Researcher: How does a small helical protein grip a surface where strands, a loop and helices mix hydrophobic side chains with polar and charged ones? That is the problem posed by our target, a protein of the HicA family toxin-antitoxin system from Streptococcaceae.

The target sequence is: MGKEKELQKIKDNPKSVTPERLESLCKKYGFMWKQGTNHSITSHALLEESYPIPRHKPIKPVYVKKVIKMIEKVIELEEGLSDER

The starting minibinder is: SKKLTEAELVDLIYELTEKMGPYIDKFPEIDEIIDGDDDDDDDDDDDDDPAVLAAIAKYGPENADDIRAYKKIKKKQKKAWKQLKKVKAAKG

Modeller: The structures and binding effects here may be plausible, but all are predictions, not measurements. The binder's first helix lays Y14, T17 and I24 along a target surface including I41, Y51 and P52, while its E18 and D25 reach the region around target H39. A binder loop presents D31 and E32 to target lysines, and the third helix brings W81 and K85 against target E48. The best design so far serves as the parent sequence for each edit.

Researcher: Should E to S at position 18 be avoided?

Modeller: Not necessarily; it's predicted to be neutral. Binder E18 rests against target G36 and I41 and hydrogen bonds to the backbone of T37 and N38. The shorter serine only grazes I41, while binder M20 gains contact with target P52. Those loop bonds appear dispensable here. The parent sequence stays.

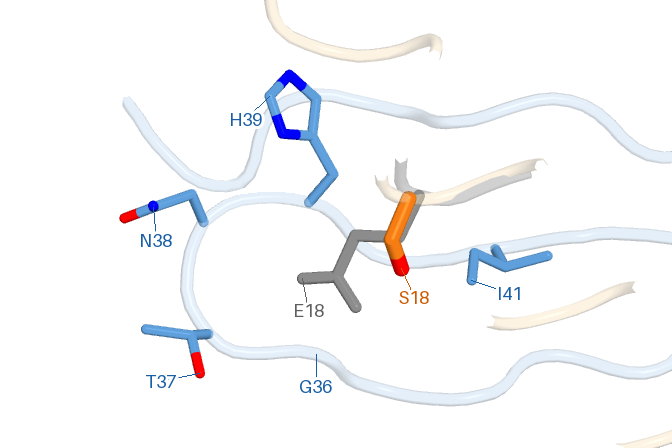
E to S at binder position 18 near target G36, T37, N38, H39 and I41, with the old side chain gray, the new one orange and target residues blue. Throughout, dashed lines are the polar contacts of just the one model drawn; the text follows the consensus of the predictions, so the two can differ.

Researcher: Hypothetically, would P to A at position 22 with K to R at position 85 make binding worse or better?

Modeller: Better, in the prediction. Alanine in the first helix touches target H39 less than proline does, and arginine keeps lysine's packing and salt bridge with target E48. Binder E18 shifts from target G36 and T37 to pack and hydrogen bond with H39, while binder D25 loses its backbone bond to target Y63. Removing proline may relax the helix, but neither edit can take the credit alone. Both enter the parent sequence.

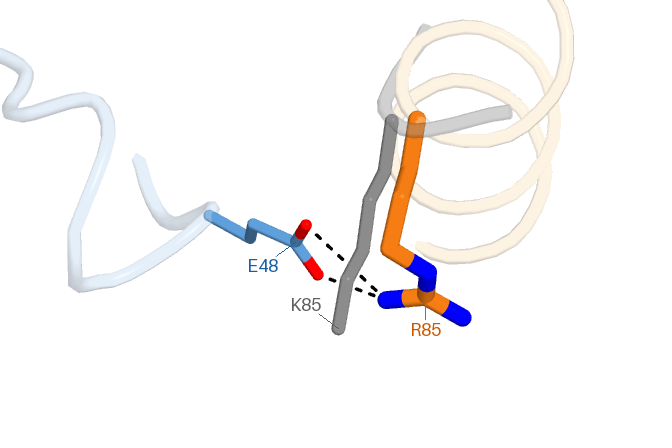
K to R at binder position 85, beside target E48.

Researcher: Would you expect G to H at position 21 to help the binder engage the target?

Modeller: No, it is predicted to hinder engagement severely. The backbone of binder G21 hydrogen bonds to target H39, and with histidine there is no reliable bound arrangement to inspect. Glycine probably allows a close approach that a bulky ring obstructs, so it stays.

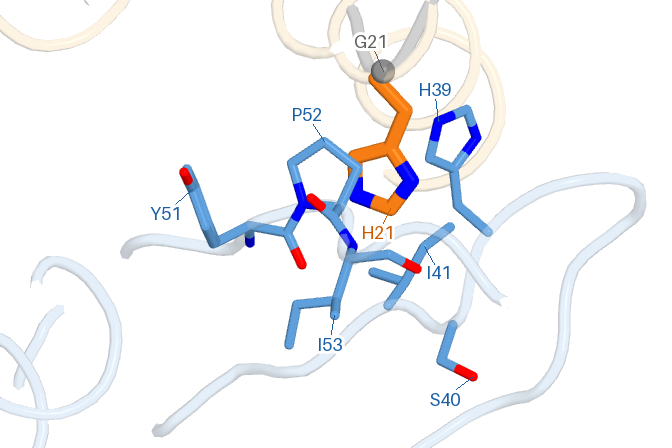
G to H at binder position 21, laid onto the earlier design's pose, near target H39, I41, Y51 and P52.

Researcher: Can you tell me whether D to E at position 42 improves or worsens binding?

Modeller: Neither; it looks neutral in the model. This binder loop position makes no lasting target contact with either residue, and the charge is the same. The parent sequence keeps aspartate.

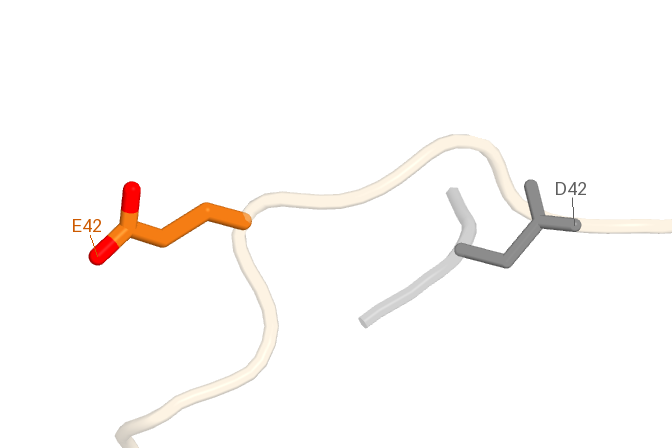
D to E at binder position 42, with the old binder laid onto the new pose and no target residue close enough to draw.

Researcher: Should we avoid combining V to M at position 10, D to E at positions 37 and 39, and G to Q at position 92?

Modeller: No, the combination boosts predicted binding. Binder position 10 lies in the first helix and the others in loops. None holds a steady target contact before or after, so the contacts don't explain the gain or single out an edit. All four carry forward.

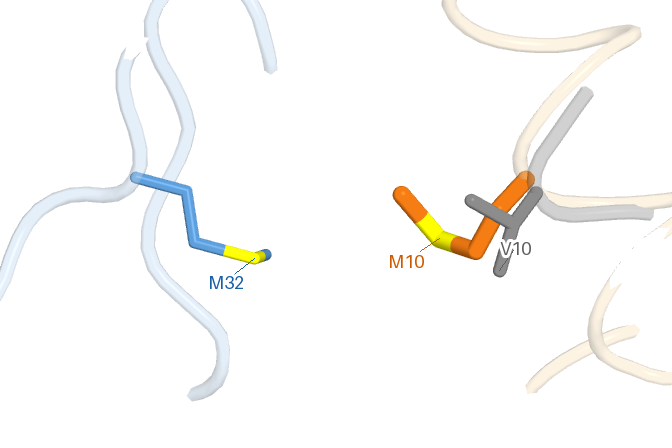
V to M at binder position 10, with target M32.

Researcher: Would Q to S at position 77 make this binder worse or better?

Modeller: Neither, as modelled. Binder Q77, in the third helix, hydrogen bonds to target S50, and serine no longer reaches it. That bond seems to add little, perhaps because water can satisfy the same groups. Glutamine remains.

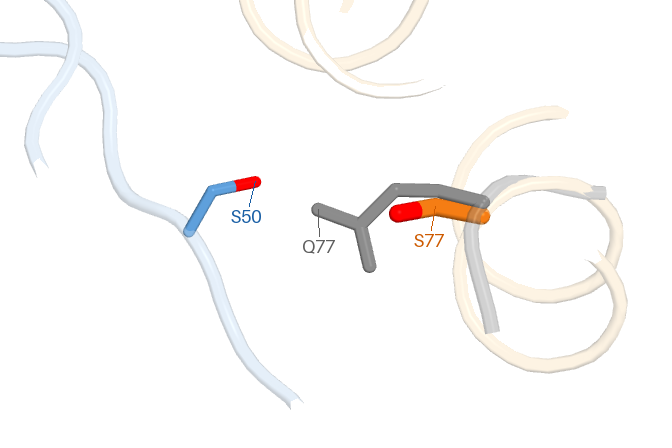
Q to S at binder position 77, beside target S50.

Researcher: Would you expect help from I to Q at position 13, E to N at 18, M to F at 20 and R to V at 85 together?

Modeller: No, computed engagement falls sharply. Binder N18 gives up glutamate's contacts with the target's T37 to H39 loop, V85 loses the packing and salt bridge with target E48, and binder T17 loses its bond to target S50. Binder F20 sits more firmly on target P52, while position 13 still just brushes S50. Losing polar contacts on both helices may be too costly, though the blame can't be divided. None is kept.

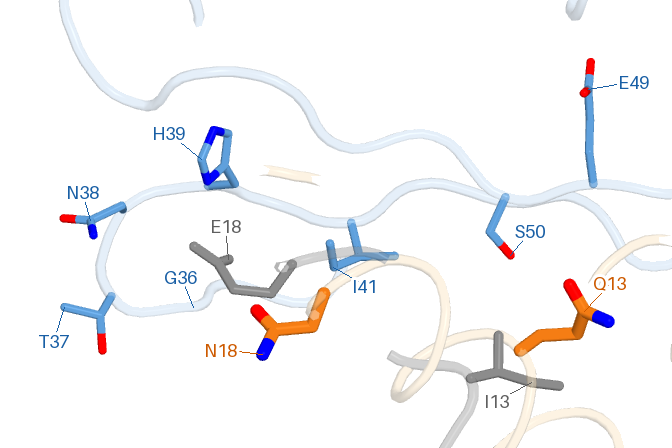
E to N at binder position 18 and I to Q at 13, with the target's G36 to H39 loop, I41, E49 and S50.

Researcher: Does T to M at position 17 improve or worsen binding?

Modeller: It worsens predicted binding greatly. Binder T17 nestles among target I41, S50, Y51 and P52 and hydrogen bonds to S50. Methionine touches the same residues but has no hydroxyl for that bond. Binder Y14 also loses its bond to target S43, and binder I24 its packing on target Y63, suggesting that the longer chain disturbs how the helix sits. Threonine stays.

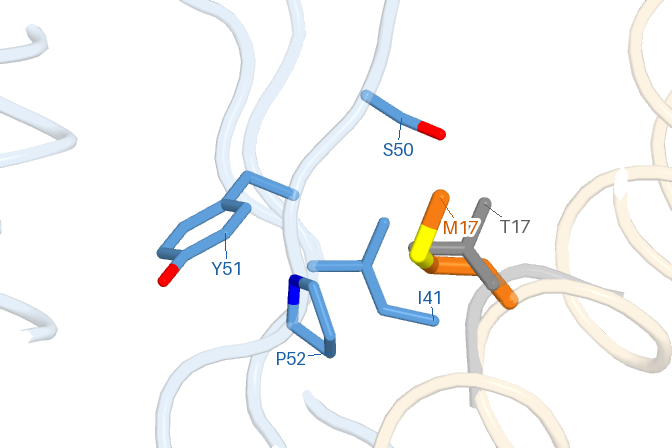
T to M at binder position 17, among target I41, S50, Y51 and P52.

Researcher: Should E to S at position 18 be avoided when paired with D to E at position 25?

Modeller: Not necessarily; the pair is computed to be neutral. Serine again gives up the bonds to the target loop. Binder E25 keeps a hydrogen bond to target H39 and packs on P54, but lacks aspartate's bonds to Y63. The binder's G21 to target H39 bond and I24 to target Y63 packing also go, while binder E32 gains a salt bridge to target K66, which may compensate. The parent sequence is unchanged.

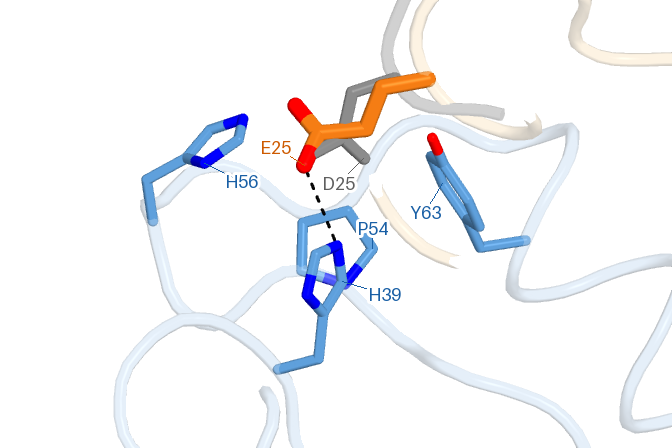
D to E at binder position 25, near target H39, P54, H56 and Y63.

Researcher: Hypothetically, would I to M at position 13, T to S at 17, E to D at 18 and D to N at 31 leave the binder worse or better?

Modeller: Far worse, by prediction. Binder S17 retains only the packing on target I41, losing S50, Y51 and P52. Uncharged N31 forfeits the salt bridge to target K66 and most of its contact with Y51. Binder D18 still bonds to the target loop's backbone, and M13 barely meets target S50. The losses at 17 and 31 are plausible causes, but this design isolates neither, and it is set aside.

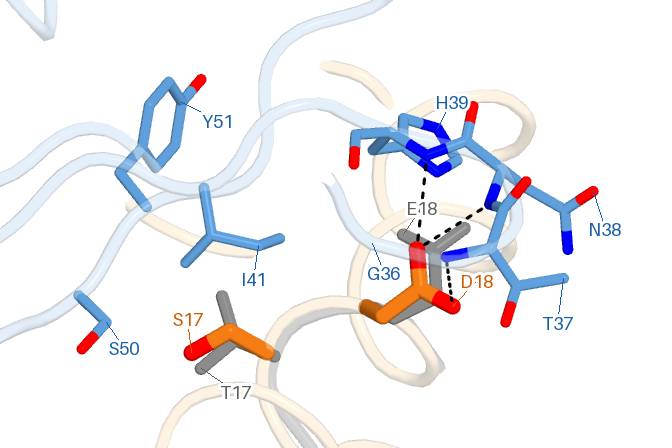
E to D at binder position 18 and T to S at 17, with the target's G36 to H39 loop, I41, S50 and Y51.

Researcher: Would you expect E to Q at position 18, M to W at 20, E to P at 32 and K to D at 78 to help engagement?

Modeller: No, they should hinder it badly, according to the model. Binder Q18 keeps a bond to the target H39 backbone but loses the other loop bonds. Binder P32 cannot form the salt bridge to target K69, and D78 replaces a lysine near target E49 with a like charge. Binder W20 gains packing on target Y51 and P52, and W81 on S50, without rescuing the design. Poorer charge matching may contribute. None carries forward.

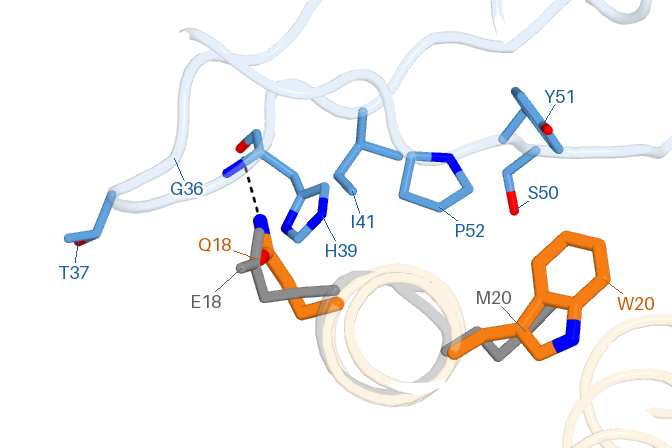
E to Q at binder position 18 and M to W at 20, near target T37, H39, I41, Y51 and P52.

Researcher: Can you tell me whether E to D at position 18 alone improves or worsens binding?

Modeller: Neither; the prediction barely moves. Binder D18 loses the bond to the target H39 side chain but packs on G36 and T37 and bonds to the backbone from T37 to H39. This suggests that the earlier drop involving D18 depends on its companion edits. Glutamate stays.

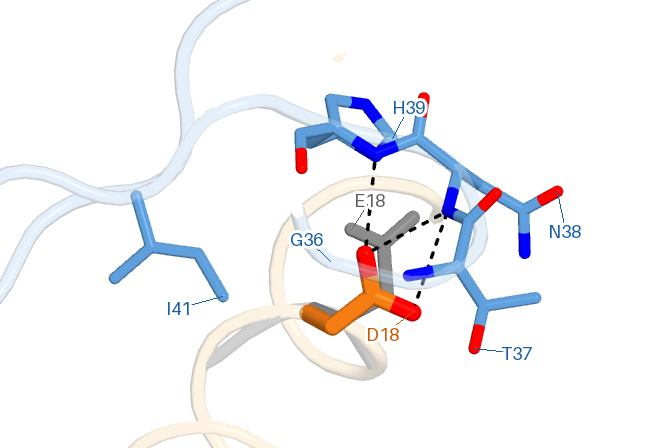
E to D at binder position 18, beside target G36, T37, N38, H39 and I41.

Researcher: Should T to N at position 17 be avoided?

Modeller: Yes, predicted binding drops. Asparagine keeps the hydrogen bond to target S50 and packs on I41 and S50, but loses Y51 and P52. Binder Y14 loses its bond to target S43, while binder W81 gains one to S50. Since methionine keeps the packing partners and asparagine the bond, yet both fare worse, the site probably favors threonine's compact, branched shape, with methyl and hydroxyl together. The parent sequence stands.

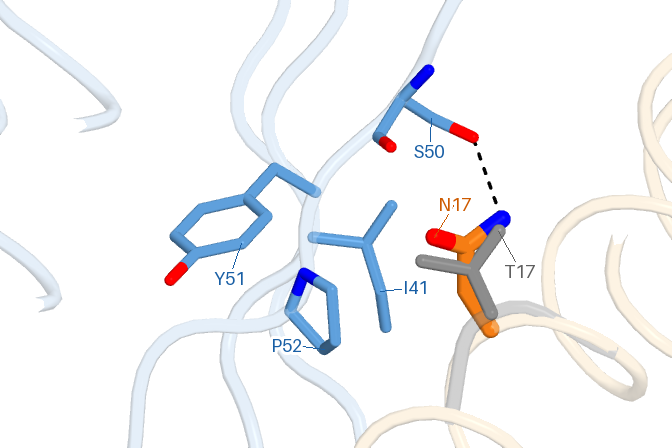
T to N at binder position 17, with target I41, S50, Y51 and P52.

Researcher: Would D to S at position 25 make binding worse or better?

Modeller: Neither better nor worse, as computed. Serine only skims target Y63, giving up aspartate's bonds to it and H39. Binder Y14, T17 and G21 lose their hydrogen bonds too. New salt bridges from binder E32 to target K66 and binder K74 to target E49, plus a bond from binder Q77 to the target S50 backbone, may offset this. Evidently a lost hydrogen bond need not be costly. Aspartate remains.

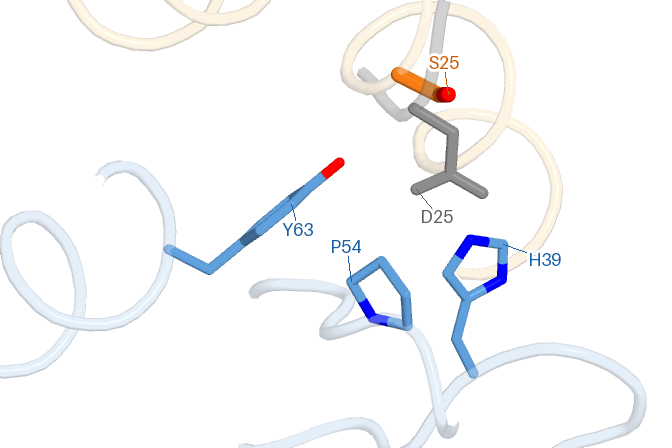
D to S at binder position 25, near target H39, P54 and Y63.

Researcher: Would you expect K to Y at position 74 to help the binder engage the target?

Modeller: Yes, it is predicted to help. Neither residue at this third-helix position touches the target consistently. Elsewhere, binder D11 and E32 gain salt bridges to target K34 and K66 respectively, and binder I24 loses its packing on target Y63. The effect is probably indirect, and the contacts leave its cause unclear. Tyrosine joins the parent sequence.

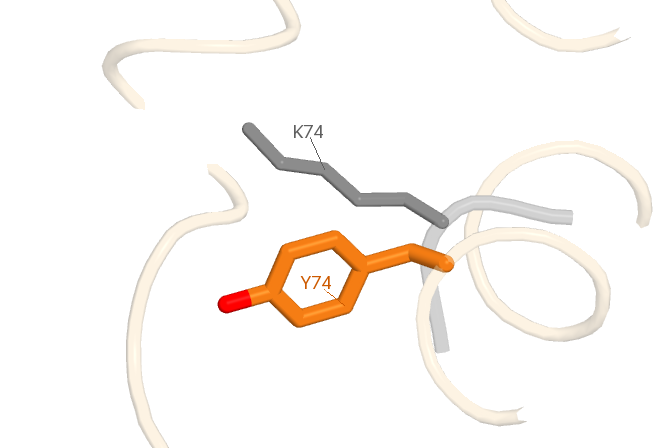
K to Y at binder position 74, with no target residue close enough to draw.

Researcher: Do T to Q at position 17 and D to H at position 25 together improve or worsen binding?

Modeller: They worsen predicted binding drastically. The parent sequence has T17 tucked against target I41 and S50 to P52, and D25 bonded to target H39 and Y63. The variant yields no trustworthy complex, so its contacts are unknown. Glutamine fitting poorly would agree with the other results at 17, but histidine may contribute too. Neither is kept.

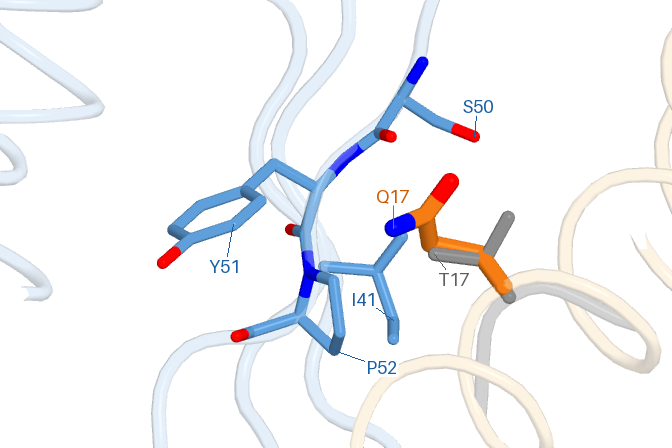
T to Q at binder position 17, laid onto the earlier design's pose, among target I41, S50, Y51 and P52.

Researcher: Which design comes out best overall?

Modeller: The one with M10, A22, E37, E39, Y74, R85 and Q92. It is predicted to bind far better than the start, with a confidently modelled interface.

Its sequence is: SKKLTEAELMDLIYELTEKMGAYIDKFPEIDEIIDGEDEDDDDDDDDDDPAVLAAIAKYGPENADDIRAYKKIYKKQKKAWKQLRKVKAAKQ

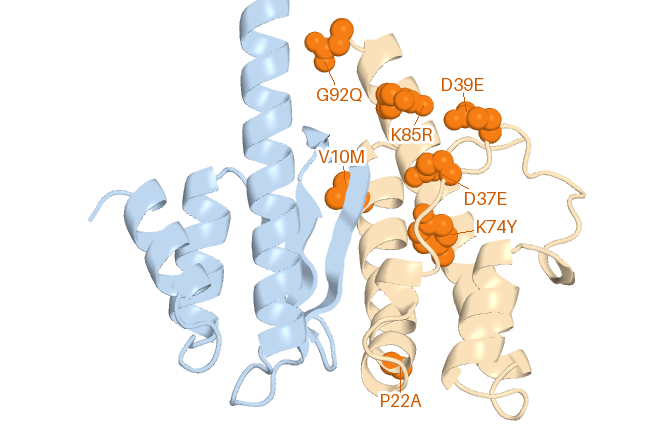
The whole final complex, with the target pale blue, the binder pale orange and side chains that differ from the start as orange spheres.

Researcher: What does this target want from a binder?

Modeller: The predictions favor a closely seated first helix, with threonine at 17 against target I41, S50, Y51 and P52, and glycine at 21 beside target H39. Aromatic Y14 covers target K34 and I41, I24 meets target P52, and W81 covers target S43, E48 and E49, though none of these is varied. Around them, the best design matches charges: binder D11 with target K34, D31 and E32 with target K66 and K69, and R85 with target E48.

Binder positions 18, 25 and 77 make polar contacts but tolerate serine, and the favored edits mostly lie outside the direct contacts. The predictions argue against bulk at 21, replacing threonine at 17, and combinations that remove those salt bridges along with other contacts.